# Tuning a minibinder against a Chromatiales redoxin domain-containing protein

The target is a redoxin domain-containing protein from Chromatiales.

Target sequence: MTSIFPMLLTGIALSSSAAAPGAASRVVLEDQFGREAVVLPVPAGPVVVLYSDRKGVREAGEWLSALETGVCVLIEVAQLAEVPAIARPFVRRSFRNSSAVLLDWRGRLAERLGFEPGRANLYLFDRAGRLSRHYHAGLGGTALHEFVADLRAHCNVAI

Starting binder: MEPFEGLTPEDWEEIEELIDDFEESVEDYSPRERFKKALGLLDEIIEFVFERARRRRRRRRRR

Every structure and binding outcome here comes from a prediction model, and none is measured.

## Round 1: Glu16Gln and Leu39Tyr

Adding Glu16Gln and Leu39Tyr to the binder should make binding much weaker. Glu16 only grazes target Phe90 and Arg93, while Leu39, on the binder's second helix, rests against target Val57 and Phe95. The variant has no reliable pose. Tyrosine may be too bulky for that hydrophobic spot, though either mutation could be responsible.

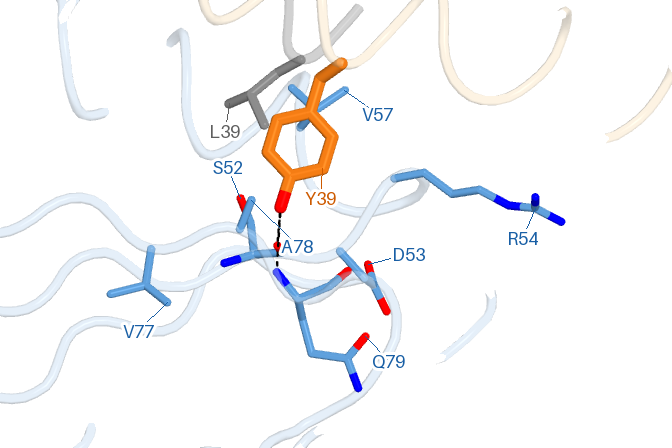
Leu39Tyr near target Asp53, Arg54 and Val57, with the old side chain in gray, the new one in orange and target residues in blue. Each close-up shows one of several predicted models, with close polar atoms joined by dashes; only those that persist from model to model count as bonds in the text.

## Round 2: Lys36Leu

Per the model, Lys36Leu probably boosts affinity for the target substantially. Lys36, on the second helix, lies against target Gly61 and Leu64 and hydrogen-bonds to Ser65. Leucine gives up that bond, keeps the packing and also reaches target Val57 and Ala60. This face of the target helix is largely nonpolar, so covering it with a hydrophobic side chain likely pays more than the hydrogen bond does. The variant becomes the best design so far, and Leu36 carries forward.

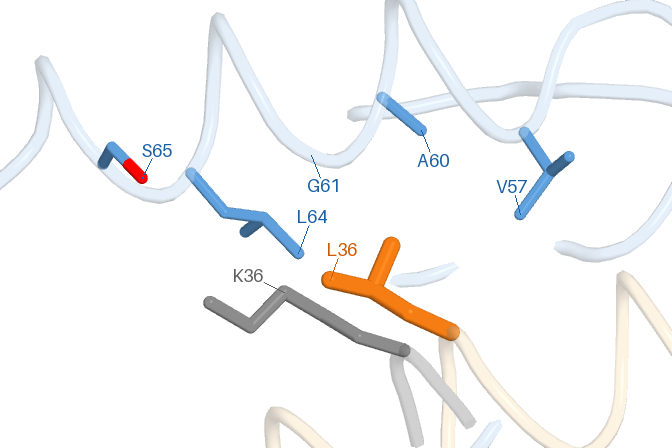
Lys36Leu beside target Val57, Ala60, Gly61, Leu64 and Ser65.

## Round 3: Phe22Gln and Val49Ile

The predicted verdict on Phe22Gln with Val49Ile is that they destabilize binding. Phe22, on the first helix, sits against target Ser94, whereas glutamine holds no steady contact and binder Ile19 picks up that serine. On the second helix, Ile49 meets target Ile86 and Ala87 just as valine does. The contacts point toward the missing ring, but this pair alone cannot prove it. Neither mutation is kept.

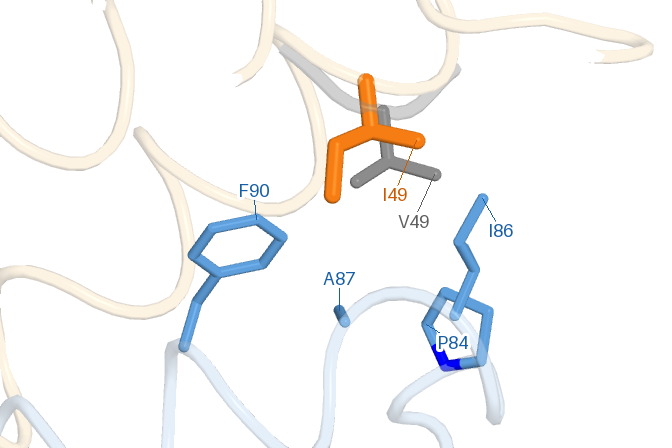
Val49Ile with target Pro84, Ile86, Ala87 and Phe90.

## Round 4: Pro31Glu and Ala38Asp

For the Pro31Glu and Ala38Asp variant, predicted binding deteriorates sharply. Pro31, at the start of the second helix, lies against target Ser99 and shares a backbone hydrogen bond with it. Ala38 tucks against target Ser94 and Phe95. The model cannot place the variant with confidence. Burying a carboxylate beside a phenyl ring could be costly, as could losing proline's rigidity. Both mutations are dropped.

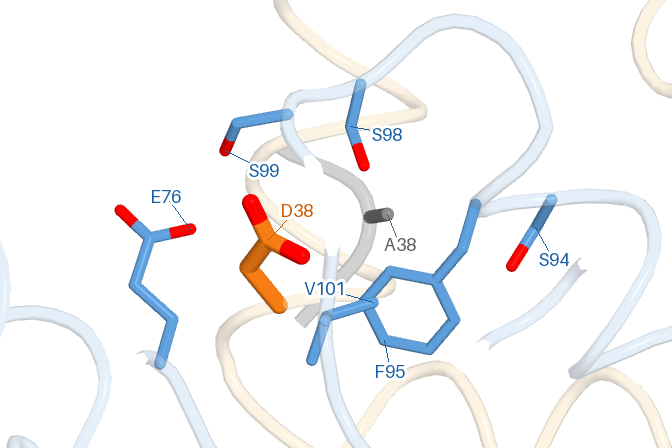
Ala38Asp, overlaid on the earlier design's pose, near target Ser94, Phe95 and Ser98.

## Round 5: Arg34Tyr and Phe35Trp

The binder with Arg34Tyr and Phe35Trp is expected to underperform the best design so far. Arg34 lies along target Asn97 and Ser98 and hydrogen-bonds to the Asn97 backbone, and tyrosine makes similar contacts. Phe35 nestles among target Leu64, Glu76, Phe95 and Val101. Tryptophan leaves Leu64, reaches target Leu50, Val77 and Ala78, and hydrogen-bonds to Glu76 and Ser98.

Meanwhile, binder Leu36 loses target Gly61. The larger ring may shift the helix, which would explain why the added contacts bring no benefit, but the two mutations are not separated here.

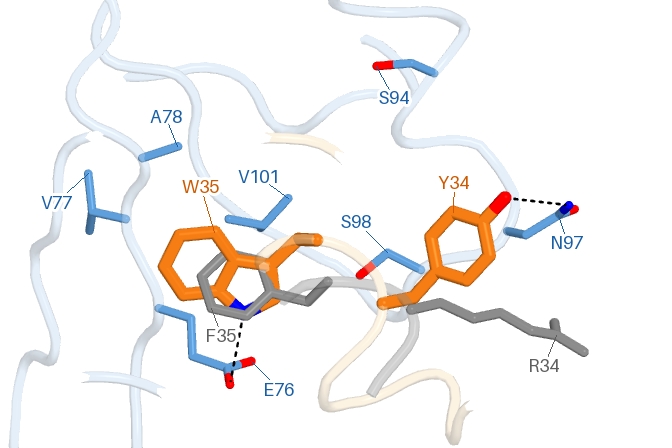
Phe35Trp and Arg34Tyr with target Glu76, Ala78, Asn97, Ser98 and Val101.

## Round 6: Phe22Gln

The predicted outcome for Phe22Gln alone, compared with the best design so far, is a large loss. Glutamine only brushes target Ser94, where the ring sits firmly, and binder Leu36 slips off target Val57. That is a small change in contacts for such a drop, so Phe22 may also brace the binder's helices. The same mutation costs less in round 3, hinting that Val49Ile partly compensates there.

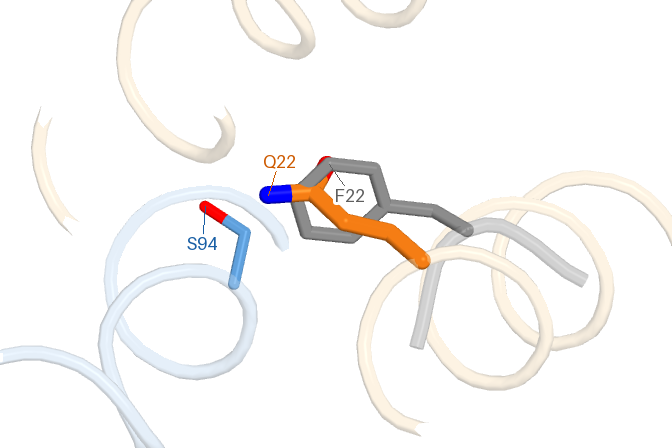
Phe22Gln next to target Ser94.

## Round 7: Asp20Ala and Glu23Gln

Adding Asp20Ala and Glu23Gln should leave binding about the same. On the first helix, Asp20 forms a salt bridge with target Arg93, and Glu23 pairs with both Arg93 and Arg96. Ala20 has no lasting contact, while Gln23 hydrogen-bonds to target Asn97 and the backbone of Arg93 and Ser94. The salt bridges seem replaceable, perhaps because water competes for these charges and the new bonds cover the difference. The best design so far is unchanged.

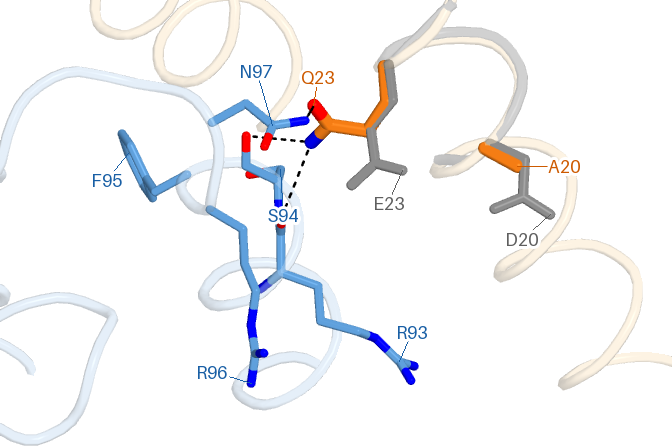
Glu23Gln and Asp20Ala with target Arg93, Ser94, Arg96 and Asn97.

## Round 8: Arg34Glu and Phe35Trp

Per the model, Arg34Glu with Phe35Trp probably lowers affinity a great deal. No dependable pose emerges to replace Arg34's contacts with the target's Asn97 loop or Phe35's fit against target Leu64 and Phe95. This variant differs from round 5 only at position 34, so alongside Trp35, glutamate fares worse than tyrosine. A negative charge may be unwelcome against this loop.

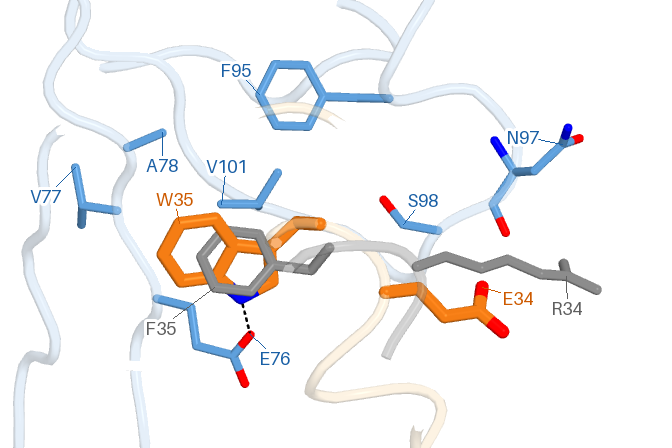
Phe35Trp and Arg34Glu near target Glu76, Phe95, Asn97 and Ser98.

## Round 9: Leu39Met and Ile45Leu

Leu39Met with Ile45Leu is predicted to be strongly destabilizing for binding. Met39 keeps leucine's contacts with target Val57 and Phe95 and extends to Asp53 and Ala78. Further along the second helix, Ile45 presses on target Phe90 and Val91, but leucine makes only glancing contact. Both swaps stay hydrophobic, so shape is the likely issue, whether through looser packing at 45 or a longer chain at 39.

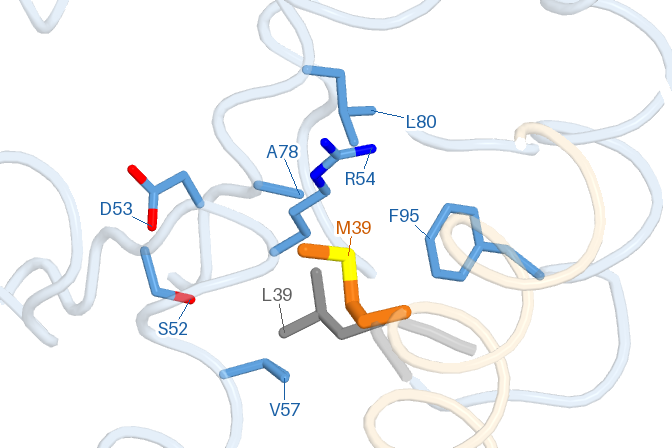
Leu39Met among target Asp53, Val57, Ala78 and Phe95.

## Round 10: Gly6Leu and Asp20Phe

For the Gly6Leu and Asp20Phe variant, predicted binding persists essentially unchanged. Gly6, in the binder's opening loop, skims target Ile86, and leucine finds no steady partner. Phe20 gives up the salt bridge and only grazes target Arg93. The loop rearranges, with binder Leu7 leaving target Ile86 and binder Phe4 meeting target Pro84 and Ala87. As in round 7, Asp20 looks dispensable. Neither mutation is adopted.

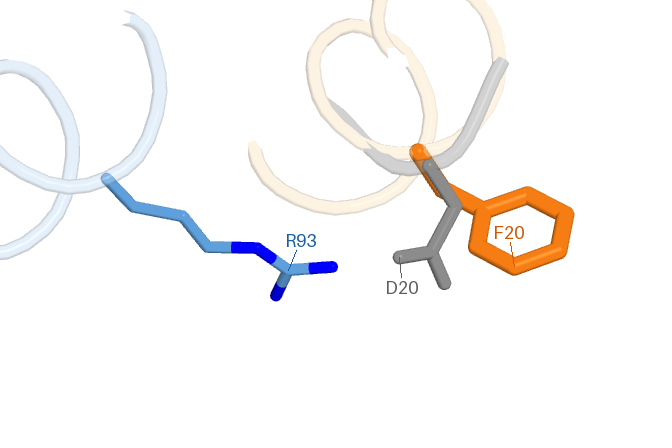
Asp20Phe beside target Arg93.

## Round 11: Ile19Gly and Ala38Ile

The binder with Ile19Gly and Ala38Ile is expected to fall far short of the best design so far. Ile19 covers target Phe90 and Arg93, which glycine hardly reaches, and glycine also tends to weaken helices. Ile38 meets target Ser94 and Phe95 like alanine, but needs more room.

The first helix appears to slide: binder Trp12 trades target Phe90 for Pro89, and binder Glu23 loses its salt bridge to target Arg96. A gap at 19, crowding at 38 or both could cause this.

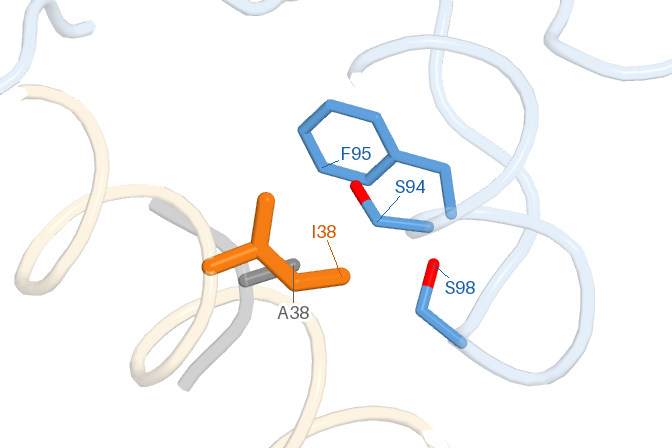
Ala38Ile against target Ser94, Phe95 and Ser98.

## Round 12: Leu36Asn and Leu39Phe

Against the best design so far, the computed outcome for Leu36Asn with Leu39Phe is a heavy loss. The two leucines together cover target Val57, Ala60, Gly61, Leu64 and Phe95, and without them the pose is uncertain. Asparagine puts a polar group back where round 2 favors a hydrophobic one. Phenylalanine may crowd position 39, as suspected for tyrosine, though neither ring is tested alone.

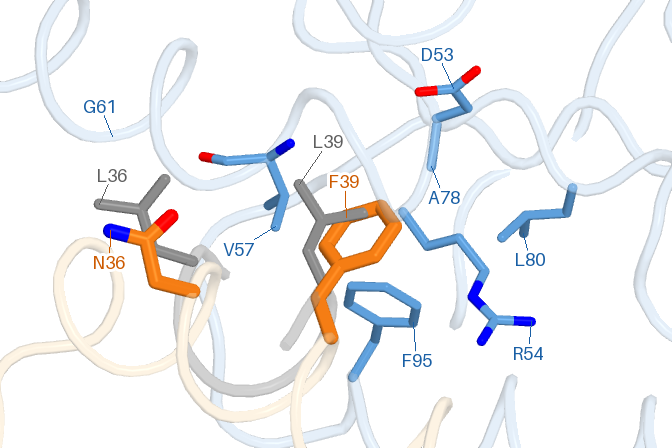
Leu39Phe and Leu36Asn near target Val57, Gly61, Ala78 and Phe95.

## Round 13: Glu23Arg

Adding Glu23Arg should make binding weaker. Glutamate's salt bridges with target Arg93 and Arg96 disappear, and the new arginine instead lies against target Asn97 and hydrogen-bonds to it. Neutral glutamine is tolerated here in round 7, so the likely problem is placing a positive charge beside the target's arginines. Glu23 stays.

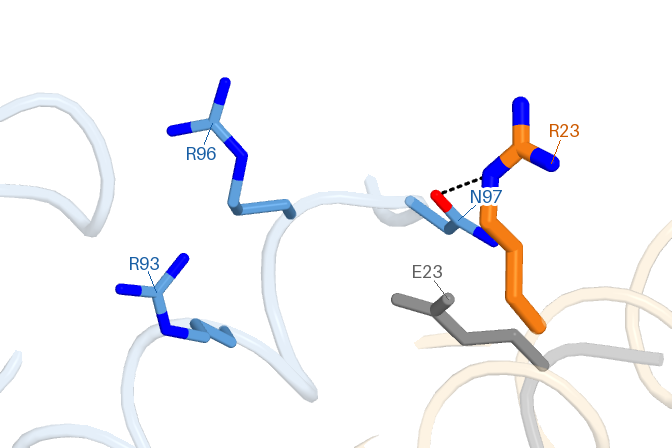
Glu23Arg with target Arg93, Arg96 and Asn97.

## Round 14: Phe35Trp and Ala38Leu

Per the model, Phe35Trp with Ala38Leu probably cuts affinity steeply. Trp35 again hydrogen-bonds to target Glu76 and reaches Val77 and Ala78, but loses Leu64 and Phe95. Leu38 keeps target Phe95 and loses Ser94, and binder Arg34 no longer rests against target Asn97. These positions are a turn apart on the same helix, so enlarging both plausibly pushes it out of its snug fit.

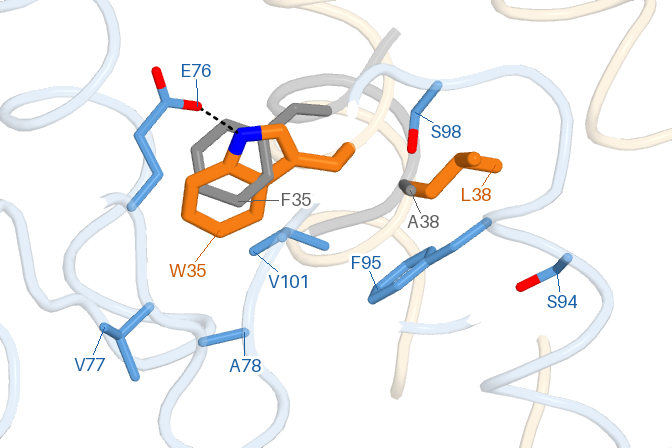
Phe35Trp and Ala38Leu with target Glu76, Ala78, Ser94, Phe95 and Val101.

## Round 15: Ile46Trp

The model's verdict on Ile46Trp is neutral for binding. Ile46, on the second helix, contacts target Arg54, Val83 and Pro84. Tryptophan keeps these and adds Glu82, while the binder's opening loop shifts much as in round 10. This stretch of target loop seems open enough to accept a big ring without rewarding it. Ile46 remains.

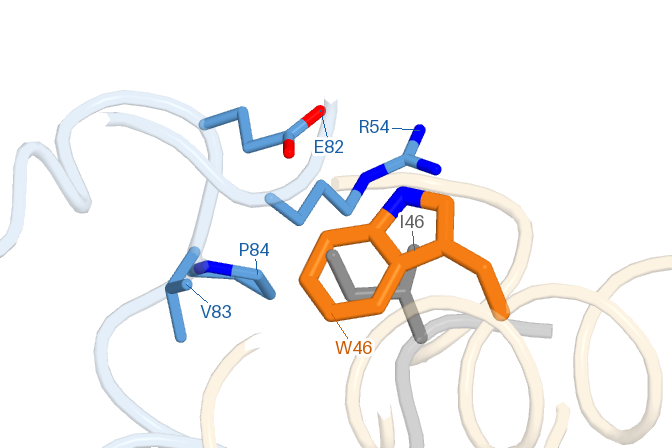
Ile46Trp beside target Arg54, Glu82, Val83 and Pro84.

## Round 16: Ile19Val and Tyr29Asp

For the Ile19Val and Tyr29Asp variant, binding is predicted to hold roughly steady. Valine keeps target Arg93 but loses isoleucine's contact with Phe90. Position 29, in the loop between the binder's helices, has no steady target contact as either residue. A slightly smaller hydrophobic side chain apparently suffices at 19. Neither mutation carries forward.

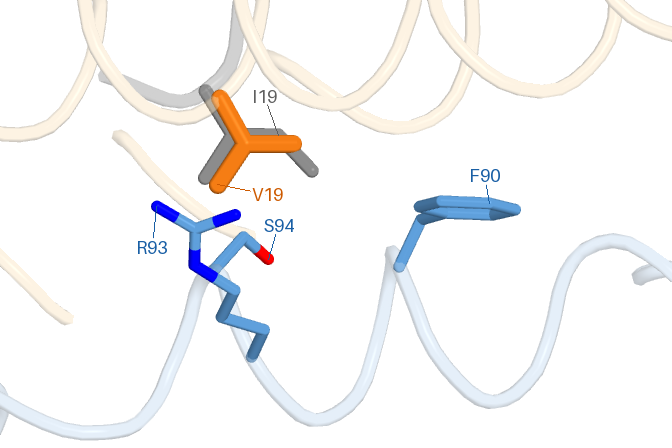
Ile19Val with target Phe90, Arg93 and Ser94.

## Round 17: Trp12Ile and Leu42Trp

The binder with Trp12Ile and Leu42Trp is expected to bind less well than the best design so far. On the first helix, Ile12 still meets target Phe90 as tryptophan does. On the second, Trp42 keeps leucine's contacts with target Arg54, Leu80 and Val91 and adds Val83, while binder Ile46 loses target Arg54. Crowding at 42 is plausible, although the smaller side chain at 12 could contribute.

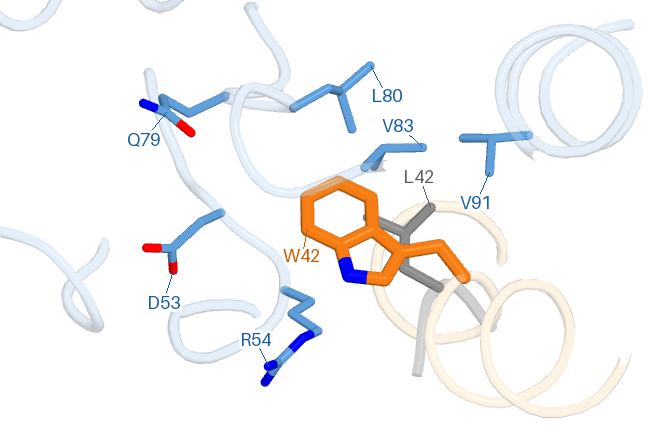
Leu42Trp among target Arg54, Leu80, Val83 and Val91.

## Round 18: Arg34Ala and Asp43Gly

The predicted outcome for Arg34Ala with Asp43Gly, relative to the best design so far, is a gain. Ala34 loses the hydrogen bond to target Asn97 but still rests against Asn97 and Ser98. Gly43, midway along the second helix, gives up the salt bridge to target Arg54 and scarcely touches it. Binder Val26 now reaches target Asn97, and binder Ile46 trades target Arg54 for Glu82.

Losing polar bonds does not itself explain a gain. Smaller side chains may let the binder settle more comfortably, but neither mutation can be credited alone. Both carry forward with Leu36 in the new best design so far.

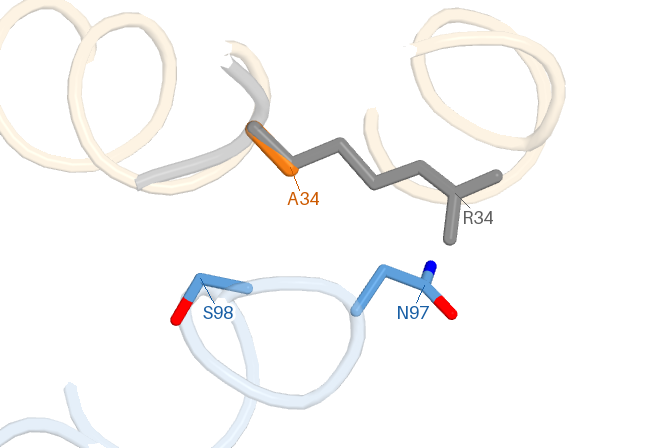
Arg34Ala beside target Asn97 and Ser98.

## Round 19: Trp12Leu

Adding Trp12Leu should make little difference to binding. Leucine sits against target Phe90 as tryptophan does, and binder Glu16 gains contact with that ring while binder Ile45 loses it. A medium-sized hydrophobic side chain seems enough here, which shifts suspicion in round 17 toward Leu42Trp. Trp12 stays.

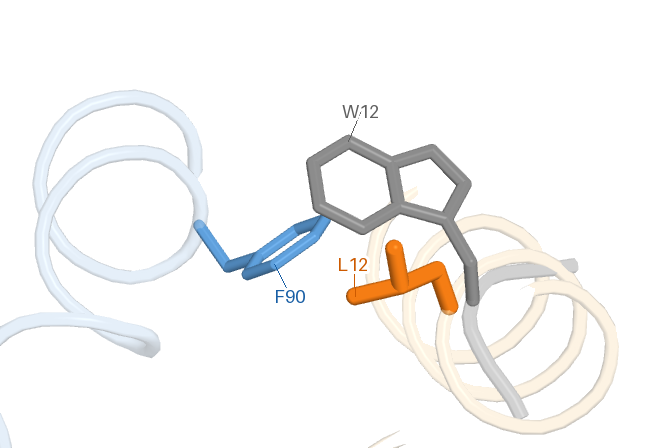
Trp12Leu against target Phe90.

## The final design

The best design overall comes from round 18 and carries Arg34Ala, Lys36Leu and Asp43Gly. It has a confidently modelled interface and is predicted to bind far better than the starting binder.

Final binder: MEPFEGLTPEDWEEIEELIDDFEESVEDYSPREAFLKALGLLGEIIEFVFERARRRRRRRRRR

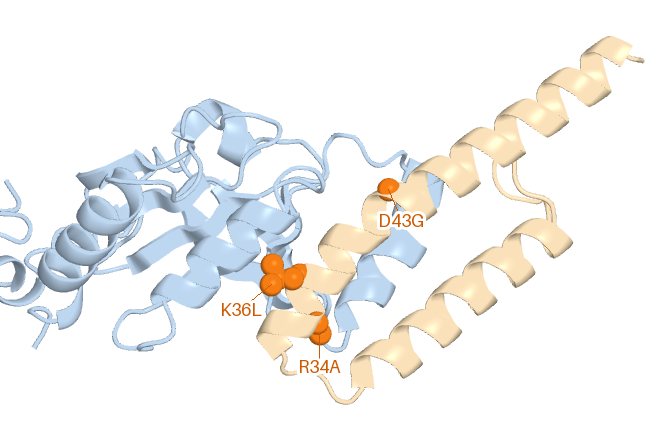
The final complex, with the target in pale blue, the binder in pale orange and the side chains that differ from the start as orange spheres.

## What this target wants from a binder

The predictions favor close hydrophobic packing along the binder's second helix. The clearest case is leucine at 36, covering target Val57, Ala60, Gly61 and Leu64. Around it, they favor keeping Phe35 against target Leu64 and Phe95, a small Ala38 against Ser94 and Phe95, Leu39 against Val57, Leu42 against Leu80 and Val91, and Ile45 against Phe90 and Val91. Every variant that alters those five positions fares worse, although each includes a second mutation.

On the first helix, the predictions favor Phe22 over target Ser94 and hydrophobic side chains at 12 and 19 near target Phe90 and Arg93, with some freedom in size. Position 23 suits glutamate or a neutral amide facing the target's arginines. Positions 6, 20, 29 and 46 tolerate the substitutions tried, and small residues at 34 and 43 are favored as a pair.

The predictions argue against a positive charge at 23, glutamine at 22, polar side chains at 36 and, more tentatively, acidic residues at 34 or 38 and extra bulk at 35, 38, 39 or 42. Several salt bridges and hydrogen bonds prove expendable in these models, so put the fit of the hydrophobic side chains first.